User: A lone tryptophan sits on a strand in the site this nanobody is modelled against. The target is a TusA family sulfurtransferase from Burkholderiaceae.

Target sequence: MEPNARFDAEWDAGDLGCGELLLKLRVKLRAMPGRIIRLIARDRGAIEDIPSYCRITGHRLLMADPEQGIFFIQARD

Starting nanobody: QVQLVESGGGLVQAGGSLRLSCAASGFTSSISYTAWYRQAPGKEREWVAAIFSRDGSTKYADSVKGRFTISRDNAKNTVYLQMNSLKPEDTAVYYCYVNAEDDYWGQGTQVTVSA

How do the two meet?

Reply: The nanobody covers the target strand carrying Ala9 to Trp11, the helix running through Lys24 to Ala31, and the stretch from Met32 to Arg35. Numbering is sequential along each chain and follows no antibody scheme. All structures and outcomes here are computed, and none is a laboratory measurement. Each mutant is built on the best design so far, called the reference, and compared with it.

User: In CDR2, Ser57 hydrogen bonds to target Arg35. What does S57M do?

Reply: Predicted binding is improved, and this mutant becomes the reference. Met57 lies against Arg35, while binder Asp55 gains a salt bridge to that arginine and binder Thr58 loses its backbone hydrogen bond to it. A flexible, nonpolar side chain probably suits the arginine's hydrocarbon stem and leaves the charged tip available.

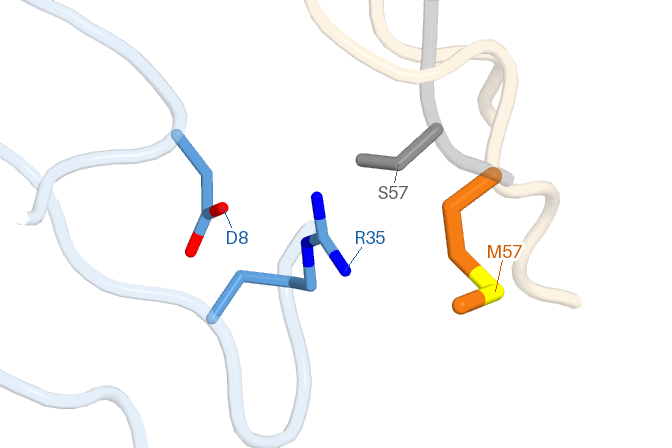
S57M beside target Asp8 and Arg35, with the old side chain gray, the new one orange and target residues blue. In every panel, a dashed line is a polar contact in that particular model; only those that persist from model to model count as bonds in the text.

User: Asn99 in CDR3 hydrogen bonds to the target's Lys28 and Glu10 backbone. How does N99R fare?

Reply: Predicted affinity is much lower. The nanobody cannot be placed reliably, so there are no new contacts to read. A long, positive side chain may be unwelcome beside Lys28.

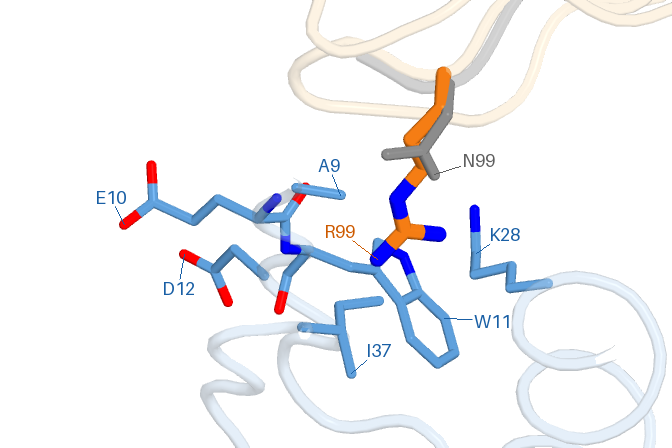
N99R with nearby target residues, including Glu10, Trp11 and Lys28.

User: Binder Phe52 rests on target Asp8, Met32 and Arg35, and binder Asp103 forms salt bridges with target Lys24 and Lys28. What about F52L+D103G?

Reply: The predicted effect is strongly negative, and the arrangement of the complex becomes uncertain. The pair removes both an aromatic ring and a complementary charge, and either loss could be responsible.

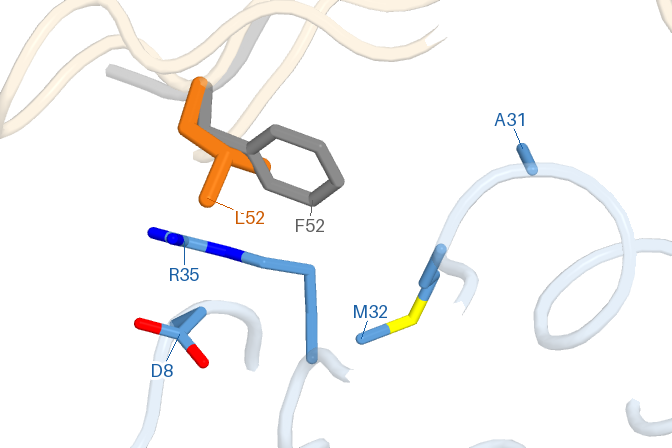
F52L among target Asp8, Ala31, Met32 and Arg35.

User: And F52G alone, changing that same phenylalanine?

Reply: The modelled interaction gets much weaker, with no dependable placement. This mutation isolates binder position 52, suggesting that the ring's cover over target Met32 and Arg35 matters. Glycine may also loosen CDR2.

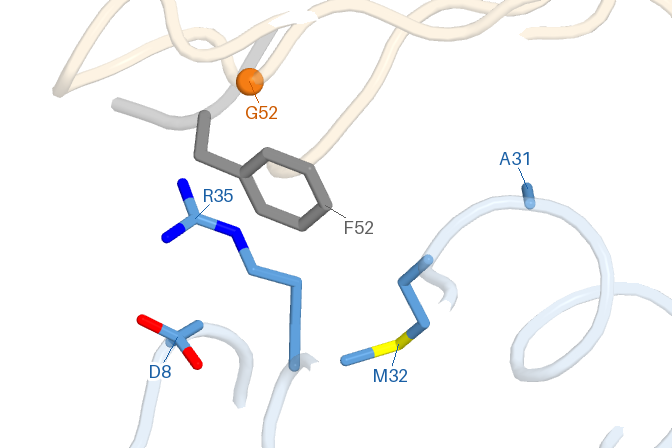
F52G with target Asp8, Ala31, Met32 and Arg35.

User: Tyr33 in CDR1 touches target Ala9 and Ala31 and hydrogen bonds to the Lys28 backbone. What happens with Y33L?

Reply: Predicted binding is reduced. Leu33 touches target Met32 in place of those partners, and binder Asp103 loses its salt bridge to target Lys24. Leucine is hydrophobic, but it seems unable to span the alanines as a flat ring does.

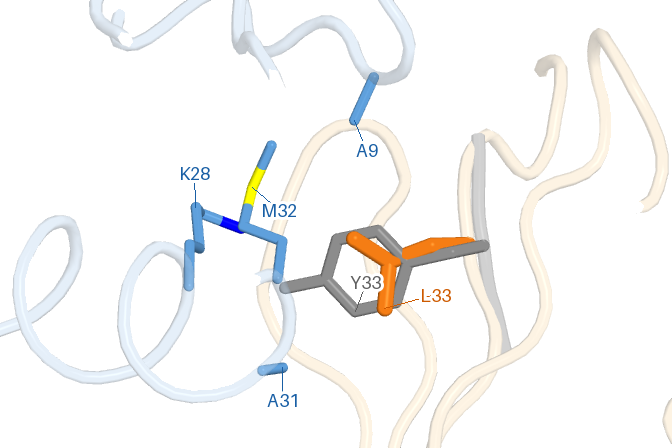
Y33L near target Ala9, Lys28, Ala31 and Met32.

User: Binder Met57 leans on target Arg35. What does M57W give?

Reply: It gives a much lower predicted affinity and no trustworthy pose. Tryptophan often stacks well on arginine, but its rigid bulk may not fit where methionine can bend.

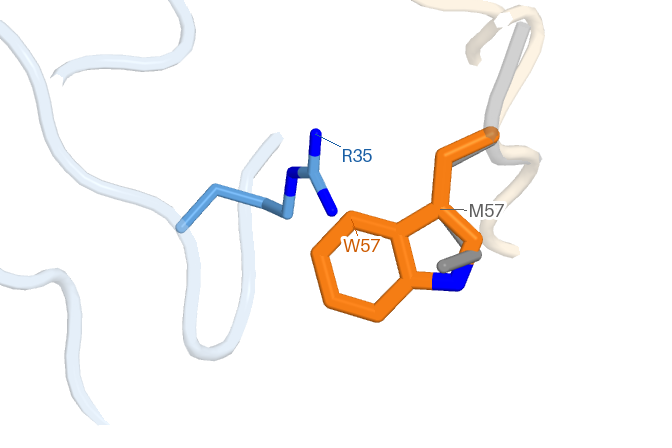
M57W next to target Arg35.

User: Y33R+Y97R changes the binder tyrosine over the target alanines and another, in CDR3, that hydrogen bonds to target Lys28. What is the result?

Reply: Predicted binding is sharply reduced, and the binding geometry is unresolved. Added positive charge probably sits poorly against a helix bearing lysines, although the two mutations cannot be judged separately.

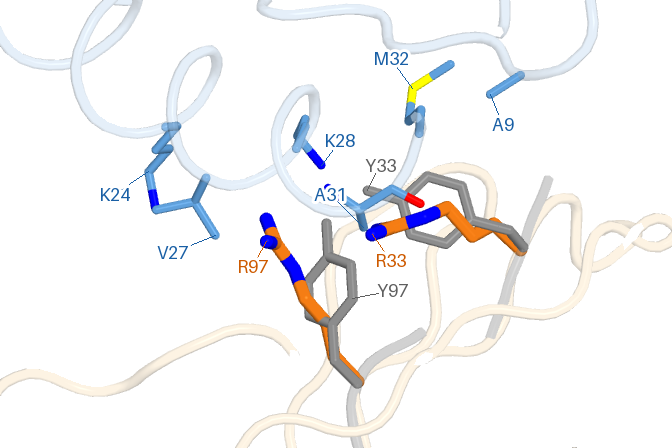
Y33R+Y97R facing target residues that include Lys24, Val27, Lys28 and Ala31.

User: Back at binder Asn99, with its hydrogen bonds to target Glu10 and Lys28, how does N99I do?

Reply: The predicted effect is large and negative, with no clear pose to inspect. Isoleucine cannot make those side-chain hydrogen bonds, and its branch close to the backbone may be awkward here.

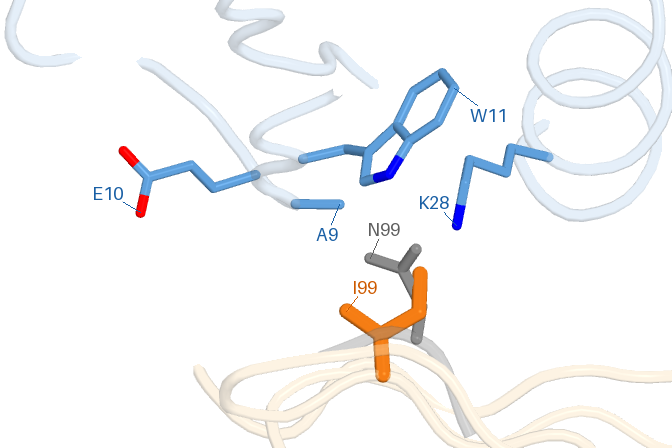
N99I beside target Ala9, Glu10, Trp11 and Lys28.

User: What about Y33L+Y97H, replacing the binder tyrosines that both hydrogen bond to target Lys28?

Reply: The modelled interaction gets far weaker, and the nanobody has no settled position. Y33L alone costs less, so Y97H appears to add harm, at least in this combination. Histidine may be too short to stand in for tyrosine.

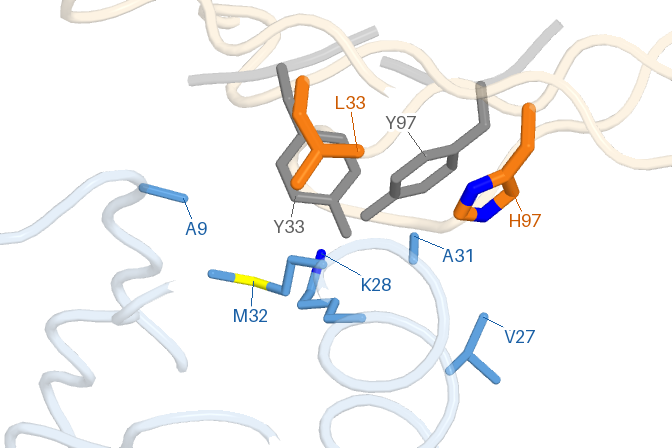
Y33L+Y97H with target Ala9, Val27, Lys28, Ala31 and Met32.

User: Binder Ser32 touches target Ala9 and hydrogen bonds to the Glu10 backbone, while binder Met57 contacts target Arg35. How does S32K+M57F compare?

Reply: Predicted affinity is far lower, and the contacts are too uncertain to describe. Phenylalanine could share tryptophan's apparent difficulty at position 57, or the lysine's charge could be at fault.

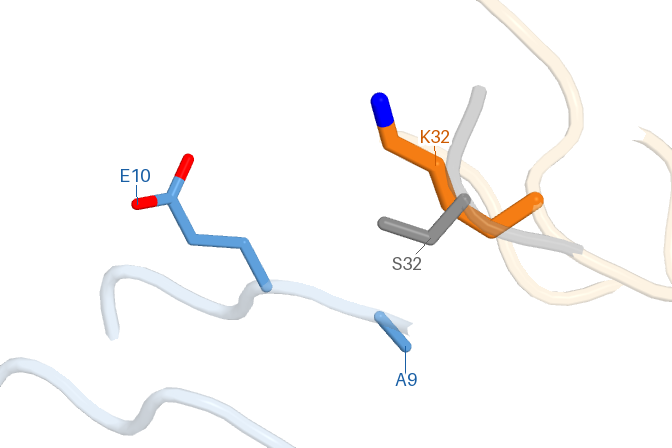
S32K alongside target Ala9 and Glu10.

User: Binder Tyr33 still meets target Ala9, Ala31 and the Lys28 backbone, and Glu101 in CDR3 only grazes target Trp11 and Asp12. What does Y33F+E101D do?

Reply: Predicted binding is greatly improved, and both mutations join S57M in the reference. Phe33 nestles against target Ala9, Lys28 and Ala31, while Asp101 remains marginal. Elsewhere, binder Tyr37, Asp103 and Trp105 gain packing against target Ala31, Lys24 and Val27 respectively, and binder Phe52 leaves target Asp8.

The contacts suggest that this largely nonpolar patch prefers a ring without a hydroxyl, which is costly to bury. Neither mutation is tested alone, however, so the credit belongs to the pair.

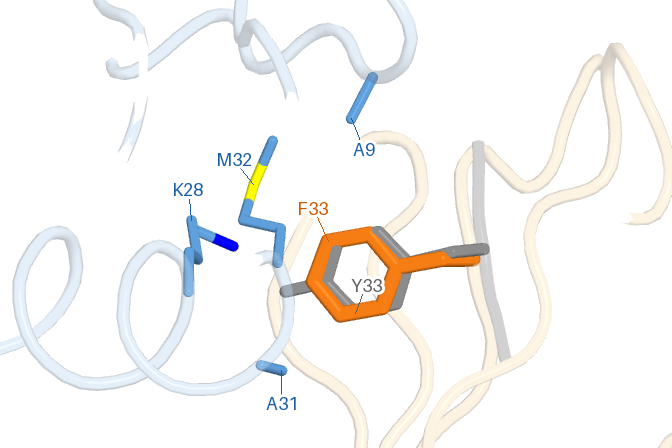
Y33F amid target Ala9, Lys28, Ala31 and Met32.

User: Binder Ala35 just brushes target Ala31. Binder Asp55 pairs with target Arg35 but lies near the similarly charged Asp8. What follows from A35L+D55E?

Reply: The predicted effect is strongly negative. The nanobody adopts a different pose, with its Leu35 on target Gly19 and its Glu55 in a salt bridge with target Arg55. The larger side chains may fit the original site poorly, and the new contacts evidently do not compensate.

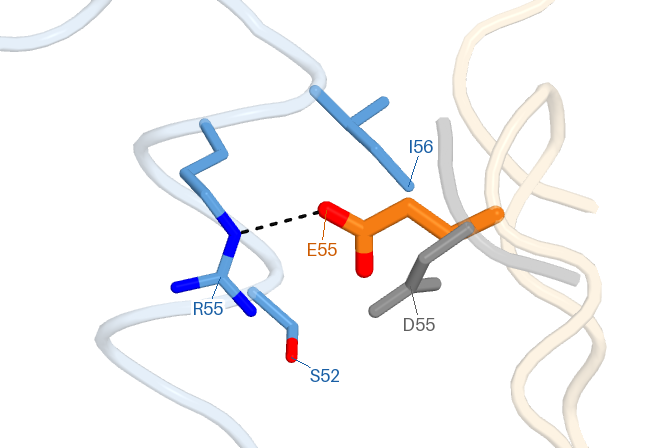
The binder's D55E with target Ser52, Arg55 and Ile56.

User: Lys59 in CDR2 lies along target Pro33 and Arg35 and hydrogen bonds to the proline's backbone. And K59Y?

Reply: The modelled interaction gets much weaker, leaving no credible pose. Lysine may look misplaced beside an arginine, but its slender stem and terminal amine probably provide a fit that tyrosine cannot copy.

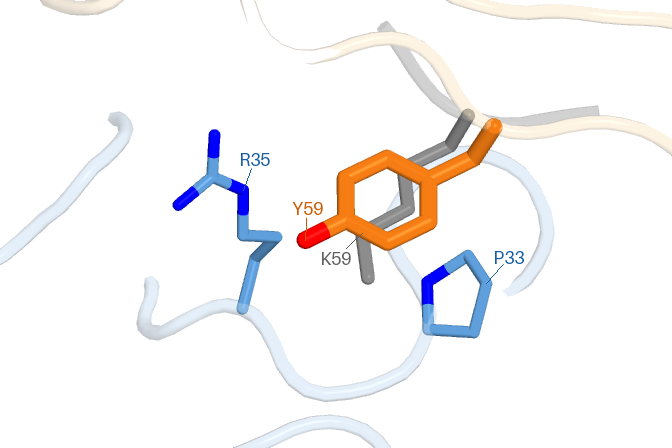
K59Y beside target Pro33 and Arg35.

User: F33D+K59E changes that same lysine, along with the binder ring on target Ala9, Lys28 and Ala31. How does it fare?

Reply: Predicted affinity is much lower, and no reliable complex emerges. Acids might seem suited to the target's basic residues, but these remove the ring and the lysine's hydrogen bond donor, which may outweigh any attraction.

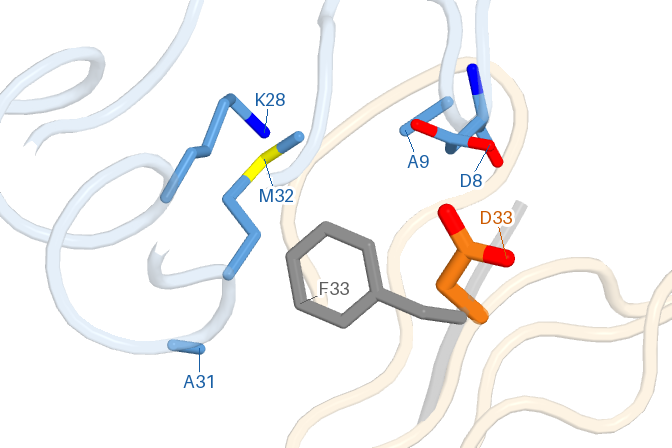
F33D near target Asp8, Ala9, Lys28, Ala31 and Met32.

User: What about S32T+F33R, at the neighbouring CDR1 residues that share target Ala9 as a partner?

Reply: Predicted binding is greatly reduced, with the nanobody's position in doubt. Arginine probably suits the alanine patch poorly, though both mutants containing it carry another change, and threonine's branching could also contribute.

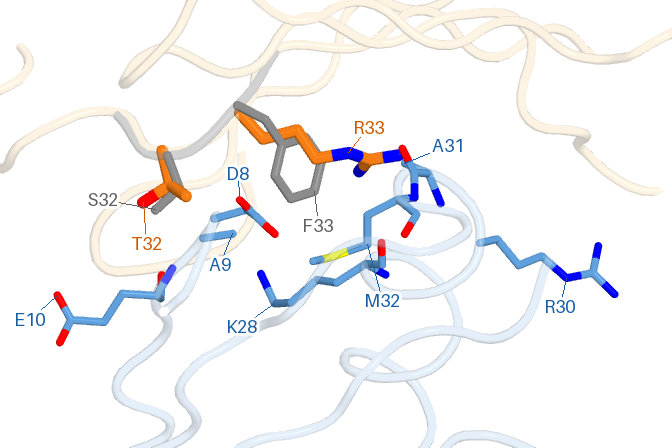
S32T+F33R with target residues including Ala9, Glu10, Lys28 and Ala31.

User: Binder Ser32 and Asn99 both hydrogen bond to the target's Glu10 backbone, and Asn99 also bonds to target Lys28. What does S32Q+N99M do?

Reply: The modelled interaction gets stronger, making this mutant the reference. Gln32 keeps the backbone bond and the contact with target Ala9, and adds packing against Glu10. Met99 trades its predecessor's hydrogen bonds for packing against target Trp11 and Lys28. Binder Phe33 shifts from target Lys28 to Met32, while binder Tyr37 and Ala50 lose some contact with the helix.

Being uncharged and unbranched, methionine may fit where arginine and isoleucine do not. It arrives with Gln32 and on a later reference, though, so its own contribution is unknown.

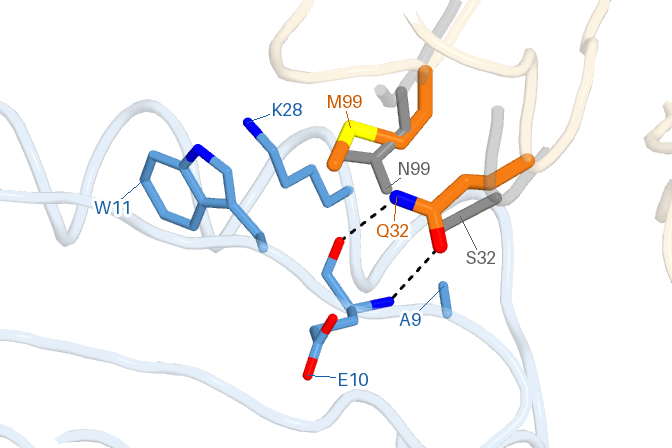
S32Q+N99M beside target Ala9, Glu10, Trp11 and Lys28.

User: Binder Asp55 retains its salt bridge to target Arg35, and binder Asp101 now hydrogen bonds through its backbone to target Trp11. How about D55E+D101A?

Reply: The predicted effect is negative. The pose shifts, Glu55 finds no lasting partner, and binder Lys59 comes away from target Arg35. Ala101 keeps the backbone bond, so the longer acid at position 55 is the likelier cause, although it is not isolated.

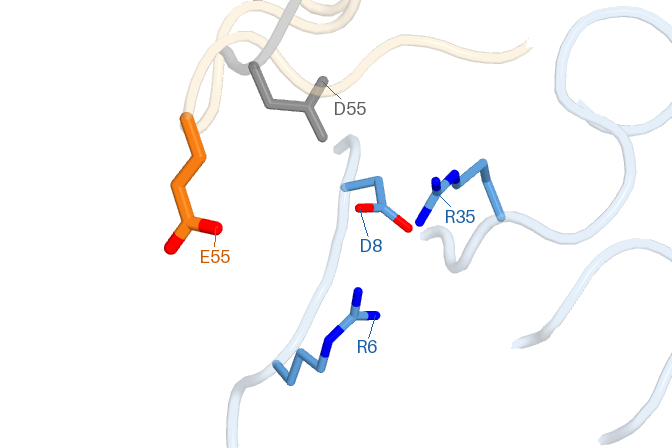
D55E with target Arg6, Asp8 and Arg35.

User: What does A35L do by itself, at the binder alanine that skims target Ala31?

Reply: Predicted affinity is lower. Leu35 makes fuller contact with Ala31, and binder Phe52 and Arg54 gain contact with target Asp8. Binder Lys59 forms a salt bridge with target Asp77 but stops touching target Arg35. These changes do not clearly explain the decline, though the extra bulk may disturb the fit.

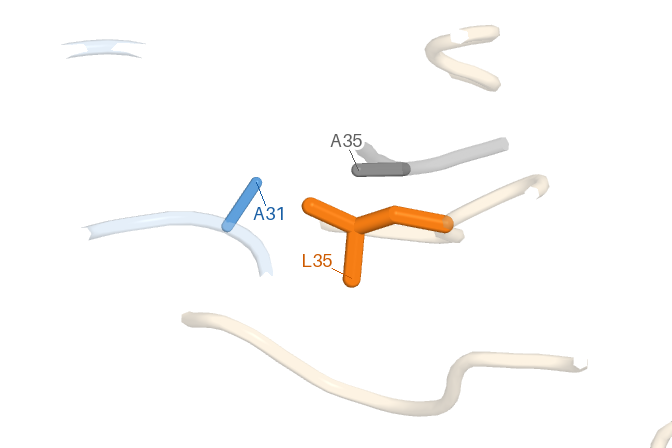
A35L opposite target Ala31.

User: Which design comes out best overall?

Reply: It is S32Q+Y33F+S57M+N99M+E101D, whose predicted binding is greatly improved over the start and whose interface is modelled with confidence.

Its sequence is: QVQLVESGGGLVQAGGSLRLSCAASGFTSSIQFTAWYRQAPGKEREWVAAIFSRDGMTKYADSVKGRFTISRDNAKNTVYLQMNSLKPEDTAVYYCYVMADDDYWGQGTQVTVSA

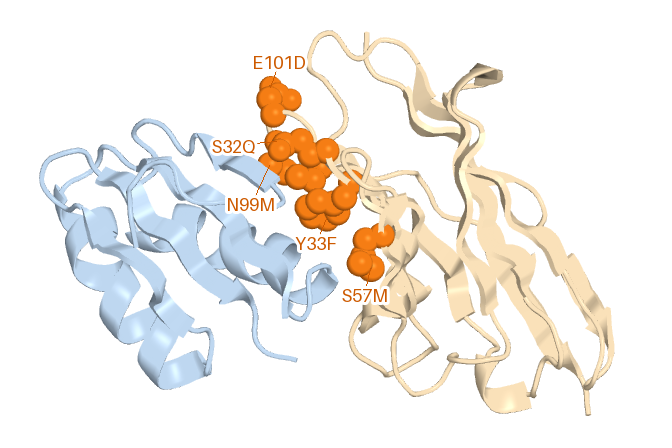
The whole final complex, with the target pale blue, the binder pale orange and side chains that differ from the start as orange spheres.

User: What does this target want from a binder?

Reply: The predictions favor aromatic rings at the centre: binder Phe33 over target Ala9, Ala31 and Met32, and binder Phe52 against target Met32 and Arg35. Around that arginine, they favor a short acid at binder position 55, a flexible methionine at 57 and a lysine at 59 that also reaches the target's Pro33 backbone.

Along the target strand, binder Gln32 and Met99 are favored as a pair, with the backbone of binder residue 101 bonding to target Trp11. On the helix, binder Asp102 and Asp103 complement the target lysines, while binder Tyr37, Trp47, Tyr97 and Trp105 cover the surface around target Val27 and Ala31. Those helix roles rest mostly on modelled contacts, since none of these residues is mutated alone.

The predictions argue against leucine at binder position 33 or 35, glycine at 52, tryptophan at 57, tyrosine at 59, and arginine or isoleucine at 99. Charge at 33, a longer acid at 55 and replacement of Tyr97 also look unfavorable, though only from paired mutations. Overall, they favor nonpolar side chains of the proper shape in the middle, with charges around them placed within reach of a partner.